# Refining a minibinder against NFATC2-interacting protein

The target is NFATC2-interacting protein from Percomorphaceae, a group of bony fishes, and the sequence used here may be just one domain of it. The binding site spans several strands and their neighbouring loops, which are rich in acidic residues.

Target sequence: MAAEDSSATKSSSSLTVRLQSKDRDSSQEFSLHRDAPLGSIFSQYMSKMSAPAKSKVRFHFDGCKVTDRQTPAQLDMEDGDIIEVWT

Starting binder, 63 residues: QSRRKKRLRRRLLRRIKRLRKEKKKVIKAIAASSSAAGKRKLEKEKERIRRIRRRLSMIAFRL

A model of the two together, with the target as the first chain:
Amino acid sequence: MAAEDSSATKSSSSLTVRLQSKDRDSSQEFSLHRDAPLGSIFSQYMSKMSAPAKSKVRFHFDGCKVTDRQTPAQLDMEDGDIIEVWT
Amino acid sequence: QSRRKKRLRRRLLRRIKRLRKEKKKVIKAIAASSSAAGKRKLEKEKERIRRIRRRLSMIAFRL
């Protein structure tokens, strides 16, 4: 019986990130591995948006612009952290 | 949506940056600690800093 969830943080190195839109006062939560690029959830968030809307959307964490290649681990994100969606 | 809101948001973001720096110092102290009791105390401080930062981030976004 191998390693348990005693590594102190999360159950499986996955975390929940909330994408919060200020303009619409709405949010959507995503789960991803700490080492996964944020682009994966940005793409999911944008999947129902029109092409013009996609070209305007921006993502910020703690006041800094976030790129799709950055990962939660690189940004030192924690479970339940919020990414601001700007349109 | 005024200069007041922008000023408040900027102030919160500066405080968040200070908390992130403090968290890094606590993490280094945990790594340097040789006592289990000391590590446990520092882990609690790290968790406290995390909770405060998260709350401030949520407030700053709503401004």
């Amino acid at each position: 019986m191998a390693a348990e969830d005693s590594s102190a943080t999360k159950s499986s190195s996955s975390l929940t990130v909330r994408l919060q839109s200020k303009d619409r006062d709405s949010s959507q939560e995503f789960s991803l591995h700490r080492d996964a690029p944020l682009g994966s959830i940005f793409s999911q968030y944008m999947s129902k948006m029109s092409a013009p809307a996609k070209s305007k959307v921006r993502f910020h964490f703690d006041g800094c612009k976030v790129t799709d290649r950055q990962t939660p681990a690189q940004l030192d994100m924690e479970d339940g952290d919020i990414i601001e969606v700007w349109t | 949506q005024s200069r007041r809101k922008k000023r408040l948001r900027r102030r919160l973001l500066r405080r968040i940056k200070r908390l992130r720096k403090e968290k890094k110092k606590v993490i280094k102290a945990i790594a340097a600690s040789s006592s289990a009791a000391g590590k446990r105390k520092l882990e609690k401080e790290k968790e406290r800093i995390r909770r405060i930062r998260r709350r401030l981030s949520m407030i700053a976004f709503r401004l």

Binding is predicted throughout and the structures are computed, with no experimental measurement behind either.

The binder starts with two helices against the site. On helix 1, L13 and I16 rest against target G63 and D62, while R20 and K23 form salt bridges with target D62, D76 and E78. Helix 2 faces the acidic loops with R50, R53, R54 and S57, then reaches the strands with M58 and F61.

Each trial makes one or more replacements in the binder and is compared with the baseline, the best design so far.

## Trial 1: R9P

With R9P, predicted affinity falls. Binder R9, in helix 1, only grazes target W86, and the proline variant has no reliable docked position. Proline lacks the backbone NH that a helix needs for hydrogen bonding, so the cost may lie partly in the helix itself.

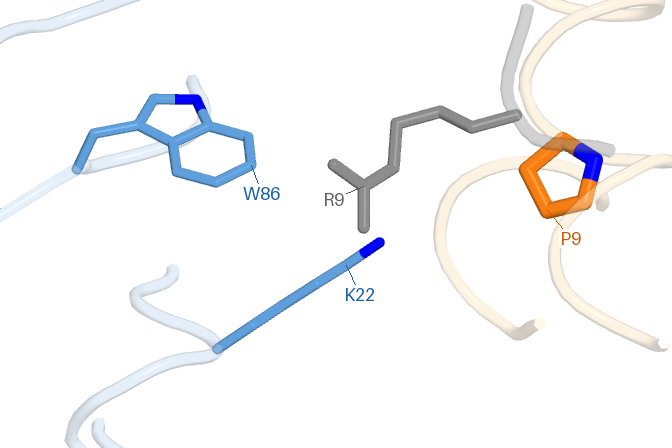
R9P near target K22 and W86, with the old side chain gray, the new one orange and target residues blue. Only one of the repeated predictions is pictured each time, with dashes for its possible hydrogen bonds; the text goes by what most predictions agree on, which may be fewer bonds.

## Trial 2: L63E

Predicted affinity falls with L63E. The binder's last residue sits in a loop and makes only glancing contact with target K22. Glutamate might seem a good partner for that lysine, but the model finds no dependable binding arrangement. So faint an original contact does little to explain the loss.

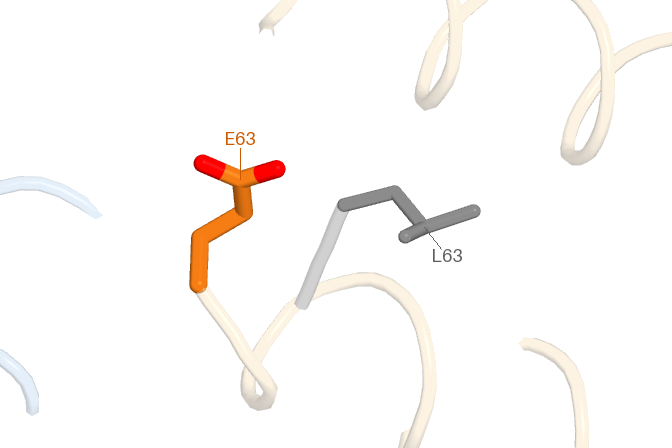
L63E, with the variant overlaid on the earlier pose and no target residue close enough to draw.

## Trial 3: R53E

R53E brings a fall in predicted affinity. Binder R53, in helix 2, forms salt bridges with target D62 and D81, whereas the glutamate variant cannot be placed with confidence. Putting a negative charge beside these aspartates probably turns attraction into repulsion.

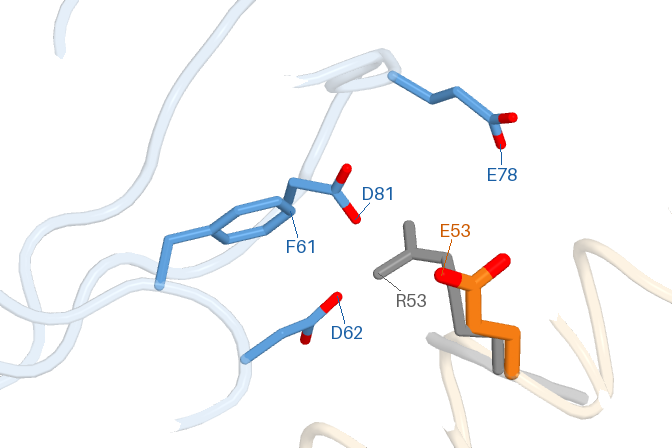
R53E overlaid on the earlier pose, near target F61, D62, E78 and D81.

## Trial 4: K46R+S57A

Predicted affinity rises with K46R+S57A. In helix 2, binder K46 has no lasting contact, but the longer-reaching arginine makes a salt bridge with target E78. Binder S57 gives up its hydrogen bond to target D62, and alanine, which favors helices, lightly brushes target D62 and E84.

Elsewhere, binder K23 gains a hydrogen bond to the backbone of target D76 and packs against E78, while binder F61 reaches target W86. Either replacement could account for the rise, and both enter the baseline.

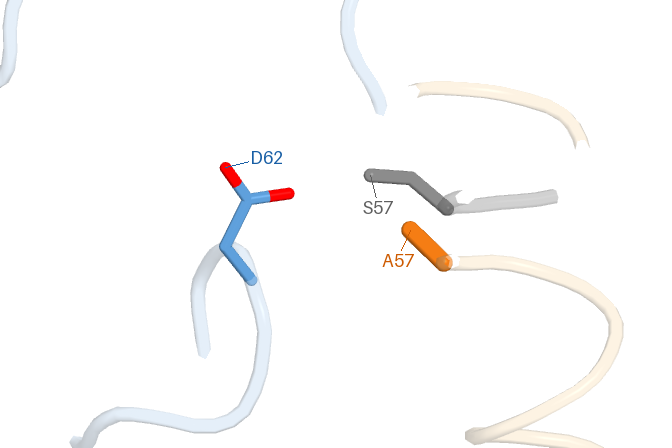
S57A beside target D62.

## Trial 5: R9M+L63R

For R9M+L63R, predicted affinity falls sharply. In the baseline, binder R9 skims target W86, and the backbone of binder L63 hydrogen-bonds to target K22. The variant has no convincing docked structure. Arginine at the tail might repel that lysine, but its effect cannot be separated from that of the methionine.

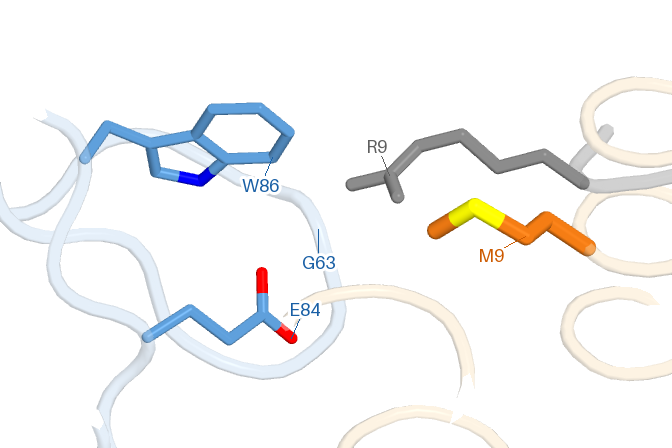
R9M overlaid on the earlier pose, near target G63, E84 and W86.

## Trial 6: R20H

R20H causes a large fall in predicted affinity. From helix 1, binder R20 forms a salt bridge with target D62 and a hydrogen bond to the backbone of target L75. Histidine is shorter and mostly uncharged at neutral pH, so it probably cannot fill either role. The variant's placement is uncertain.

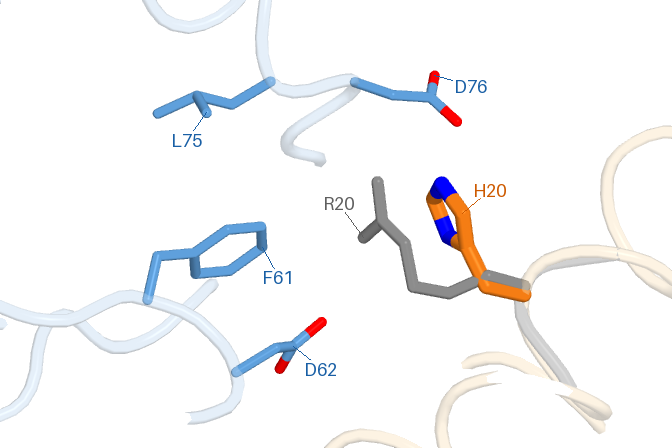
R20H overlaid on the earlier pose, near target F61, D62, L75 and D76.

## Trial 7: F61W

Predicted affinity falls steeply with F61W. Binder F61, near the end of helix 2, nestles among target Q20, S21, K22, E84 and W86. With tryptophan, no trustworthy complex emerges. The larger double ring may simply exceed the room available.

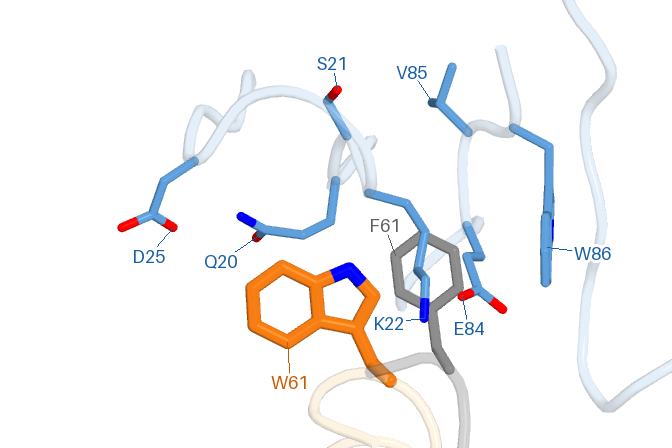
F61W among target Q20, S21, K22, E84 and W86.

## Trial 8: I16V+R54Q

I16V+R54Q leaves predicted affinity about the same. At binder position 16, the smaller valine rests against target D62 as isoleucine does. Binder R54 hydrogen-bonds to the backbone of target D79, lies against G80 and pairs with D81. Glutamine instead bonds to the backbone of target G80 and packs against I82.

Binder R50 picks up a salt bridge with target D81, which may offset the one lost. Neither replacement is kept from this trial.

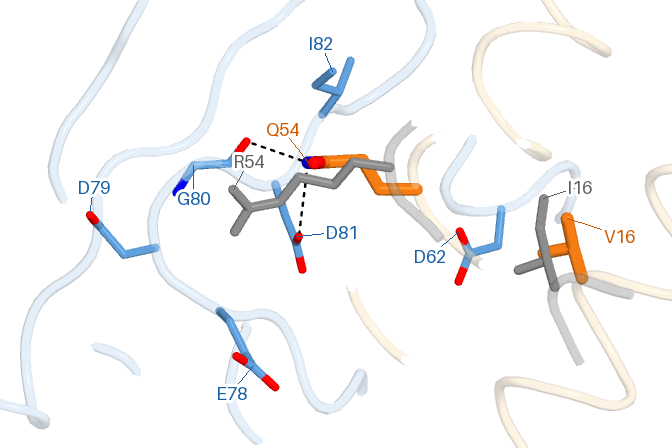
R54Q and I16V with target D62, D79, G80, D81 and I82.

## Trial 9: R54Q+R62F

With R54Q+R62F, predicted affinity rises. Binder position 54 again trades its contacts with target D79, G80 and D81 for packing against I82. At the end of helix 2, binder R62 hardly reaches target Q20 and K22, whereas phenylalanine lies against Q20, K22 and R24. The backbone of binder F61 also gains a hydrogen bond to target K22.

An uncharged ring plausibly suits this basic corner, where it can cover the carbon stems of lysine and arginine. Neither replacement is tested alone, however, so the credit stays with the pair, which joins the baseline.

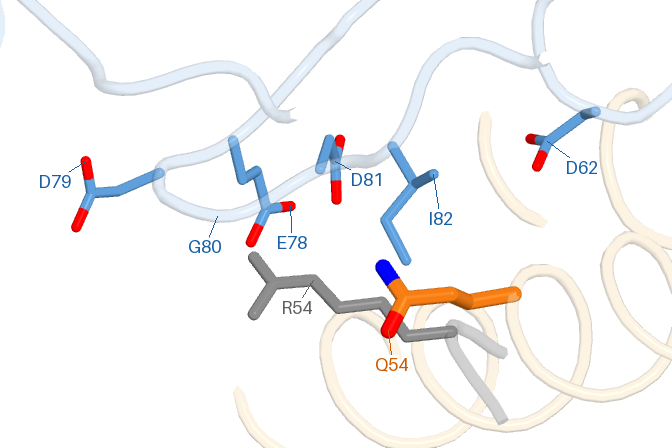
R54Q near target D79, G80, D81 and I82.

## Trial 10: R46N

A large fall in predicted affinity follows R46N. Binder R46 forms a salt bridge with target E78, and the short, neutral asparagine leaves the binding arrangement unresolved. Since the earlier lysine made no lasting contact here, arginine's reach may matter along with its charge.

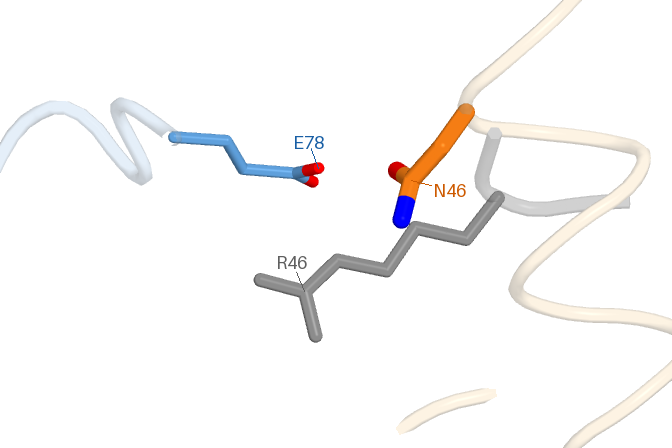
R46N overlaid on the earlier pose, near target E78.

## Trial 11: F61Y+F62I

Predicted affinity falls for F61Y+F62I. Binder F61 is by now surrounded by target Q20, S21, K22, E84, V85 and W86, but tyrosine only brushes K22 and E84. At binder position 62, isoleucine keeps target Q20 and exchanges K22 and R24 for I82 and E84.

The binder shifts on the target. Its R9, L13 and R46 gain contacts with target E84, D62 and D76, respectively, while its K23 and R46 lose their salt bridges to target E78 and K23 also loses its bond to the D76 backbone. Tyrosine's added hydroxyl may fit poorly, though isoleucine could also drive the shift.

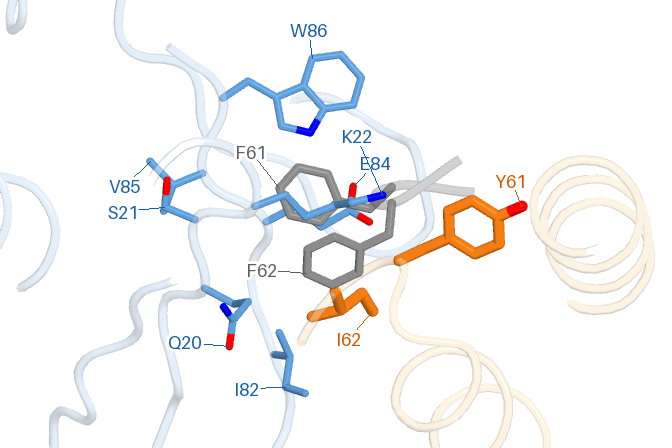
F61Y and F62I with target Q20, K22, I82, E84 and W86.

## Trial 12: E47F+Q54F

Under E47F+Q54F, predicted affinity falls. Binder position 47, in helix 2, makes no persistent contact with either side chain. Phenylalanine at 54 packs against target I82, as glutamine already does, and binder L13 loses touch with target G63. The added hydrophobic bulk finds no new partner, though which replacement causes the fall is unclear.

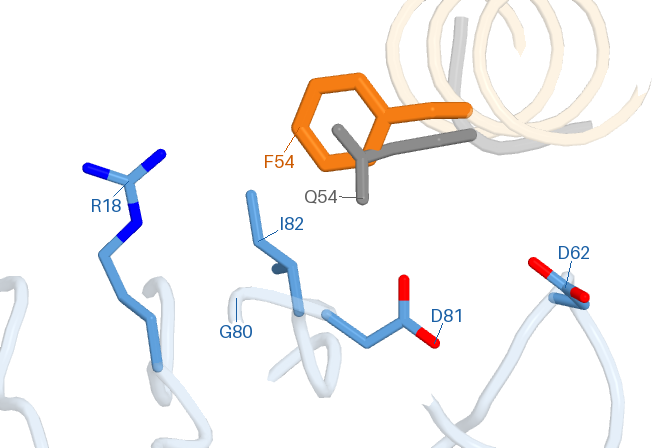
Q54F near target R18, G80, D81 and I82.

## Trial 13: K23E

Predicted affinity falls when K23E is introduced. Binder K23, in helix 1, hydrogen-bonds to the backbone of target D76 and forms a salt bridge with E78. Glutamate holds neither contact, and binder Q54 also parts from target I82. As at position 53, a negative charge is probably unwelcome opposite the acidic loops.

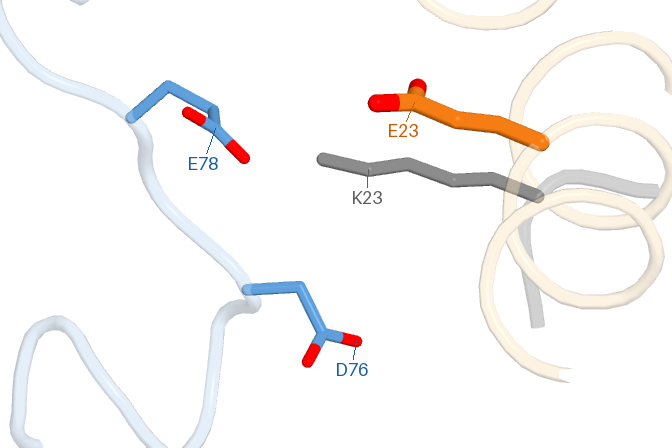
K23E near target D76 and E78.

## Trial 14: I16N

I16N produces a fall in predicted affinity. Binder I16 sits against target D62, which asparagine scarcely reaches. Helix 1 also loses the contact of L13 with target G63 and the hydrogen bond from K23 to target D76. Given that valine preserved the packing in trial 8, a nonpolar side chain seems to help seat this helix.

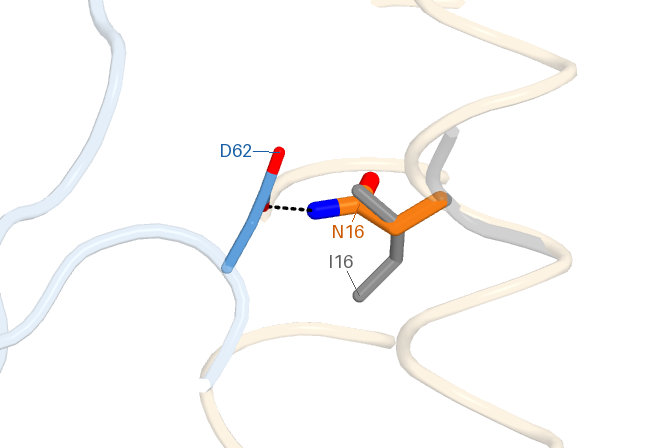
I16N beside target D62, with the old binder overlaid on the new pose.

## Trial 15: R53I

Predicted affinity rises sharply with R53I. Binder R53 both packs against target D62 and forms a salt bridge with it, and isoleucine keeps only the packing. Binder K23 also loses its bonds to target D76 and E78.

These contacts alone do not explain the gain. One possibility is that a compact nonpolar side chain fits here without the cost of stripping water from a charged group. Together with R53E, this suggests that position 53 does not need positive charge but tolerates negative charge poorly. R53I is carried into the baseline.

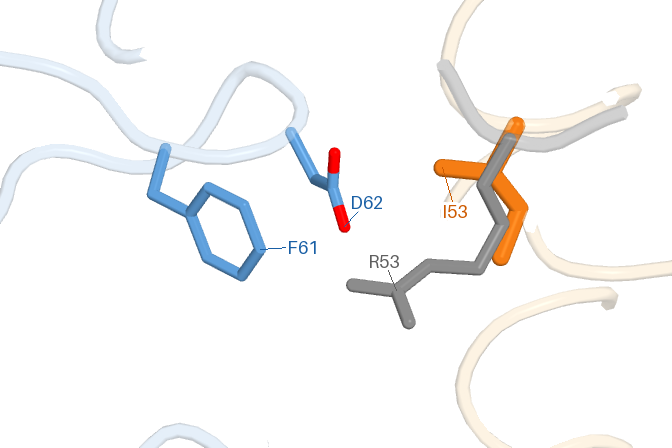
R53I near target F61 and D62.

## Trial 16: R50K

With R50K, predicted affinity falls a long way. Binder R50, in helix 2, lies against target E78, hydrogen-bonds to the backbone of D79 and forms a salt bridge with D81. Lysine keeps the packing and pairs with both E78 and D81, but loses the backbone bond.

Charge alone therefore seems insufficient. Arginine's flat guanidinium group can donate hydrogen bonds in several directions, which may match this loop better, although the contacts change little for so large a fall.

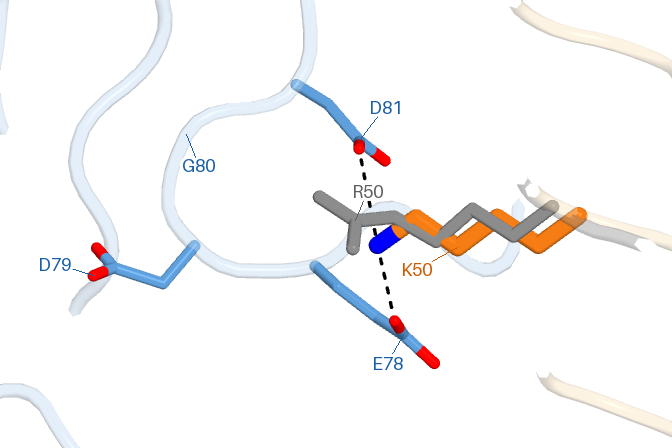
R50K with target E78, D79, G80 and D81.

## Trial 17: F61L

Predicted affinity holds roughly steady with F61L. Leucine retains the binder's packing against target Q20, S21, K22 and W86, but gives up E84, V85 and the backbone hydrogen bond to K22. Binder K23 gains a salt bridge with target D62, and binder R46 adds contacts with target D76 and E78. Meanwhile, binder L13, A57 and M58 lose packing against target G63, D62 and E84, respectively.

The position seems to accept a moderately sized hydrophobic side chain, aromatic or not. The baseline keeps phenylalanine.

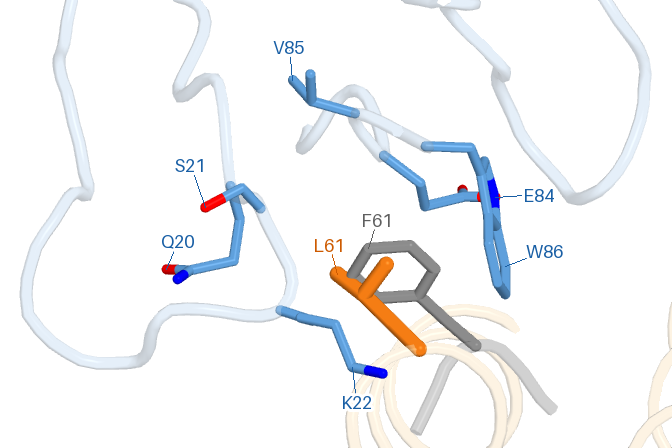
F61L among target Q20, S21, K22, E84, V85 and W86.

## Trial 18: R9I

R9I results in a fall in predicted affinity. In this baseline, binder R9 lies near the like charge of target K22, so removing it might look helpful. Isoleucine, however, makes no sustained contact. The interface does not explain the preference, and arginine may instead support the helix or the binder's overall attraction to an acidic site.

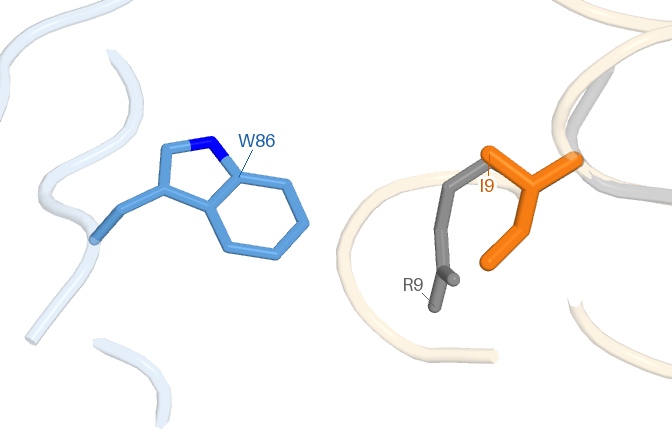
R9I near target W86.

## Trial 19: R9Q+R20K

Predicted affinity falls heavily with R9Q+R20K. Binder R9 sits close to target K22, and binder R20 now packs against target C64. The variant gives no reliable complex from which to read new contacts. Both positions have fared poorly with other replacements, so either could be responsible.

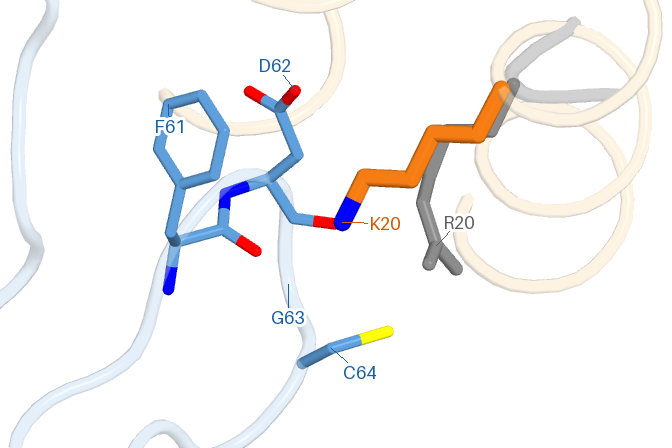
R20K overlaid on the earlier pose, near target F61, D62, G63 and C64.

## The final design

The best design comes from trial 15 and carries K46R+R53I+R54Q+S57A+R62F. Its predicted affinity is far above that of the starting binder, and its interface is modelled with confidence.

Final binder sequence: QSRRKKRLRRRLLRRIKRLRKEKKKVIKAIAASSSAAGKRKLEKERERIRRIIQRLAMIAFFL

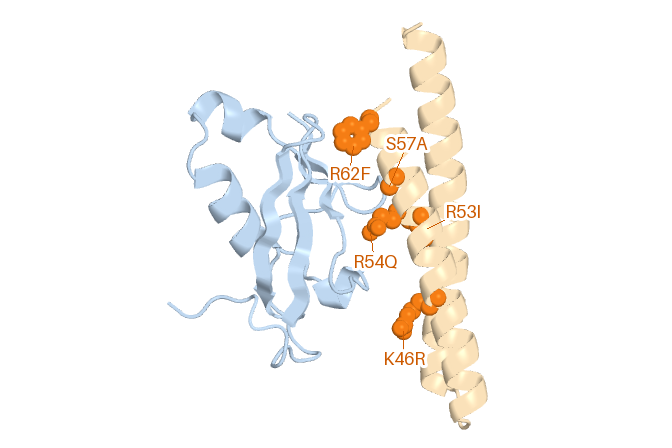
The final complex, with the target pale blue, the binder pale orange and side chains that differ from the start as orange spheres.

## What this target wants from a binder

At the target's acidic loop from E78 to D81, the predictions favor arginine at binder positions 46 and 50. Asparagine at 46 and even lysine at 50 are costly.

Around target D62 and G63, they favor nonpolar packing from binder L13, I16, I53 and A57, with isoleucine at 53 the clearest single gain. Arginine remains the preferred residue at binder position 20, beside target C64, and at position 9, where the reason is unclear.

Along the strands, the favored design places binder Q54 and M58 against target I82 and binder F62 against target Q20, K22 and R24, although Q54, F62 and A57 were each gained as part of a pair. Binder position 61 suits phenylalanine or leucine, packed between target Q20, K22 and W86.

The predictions argue against glutamate at binder positions 23, 53 and 63, asparagine at 16, tryptophan at 61 and proline in helix 1. Overall, they favor a binder that meets the acidic loop with well-placed arginines and covers the neighbouring surface with closely fitting nonpolar side chains.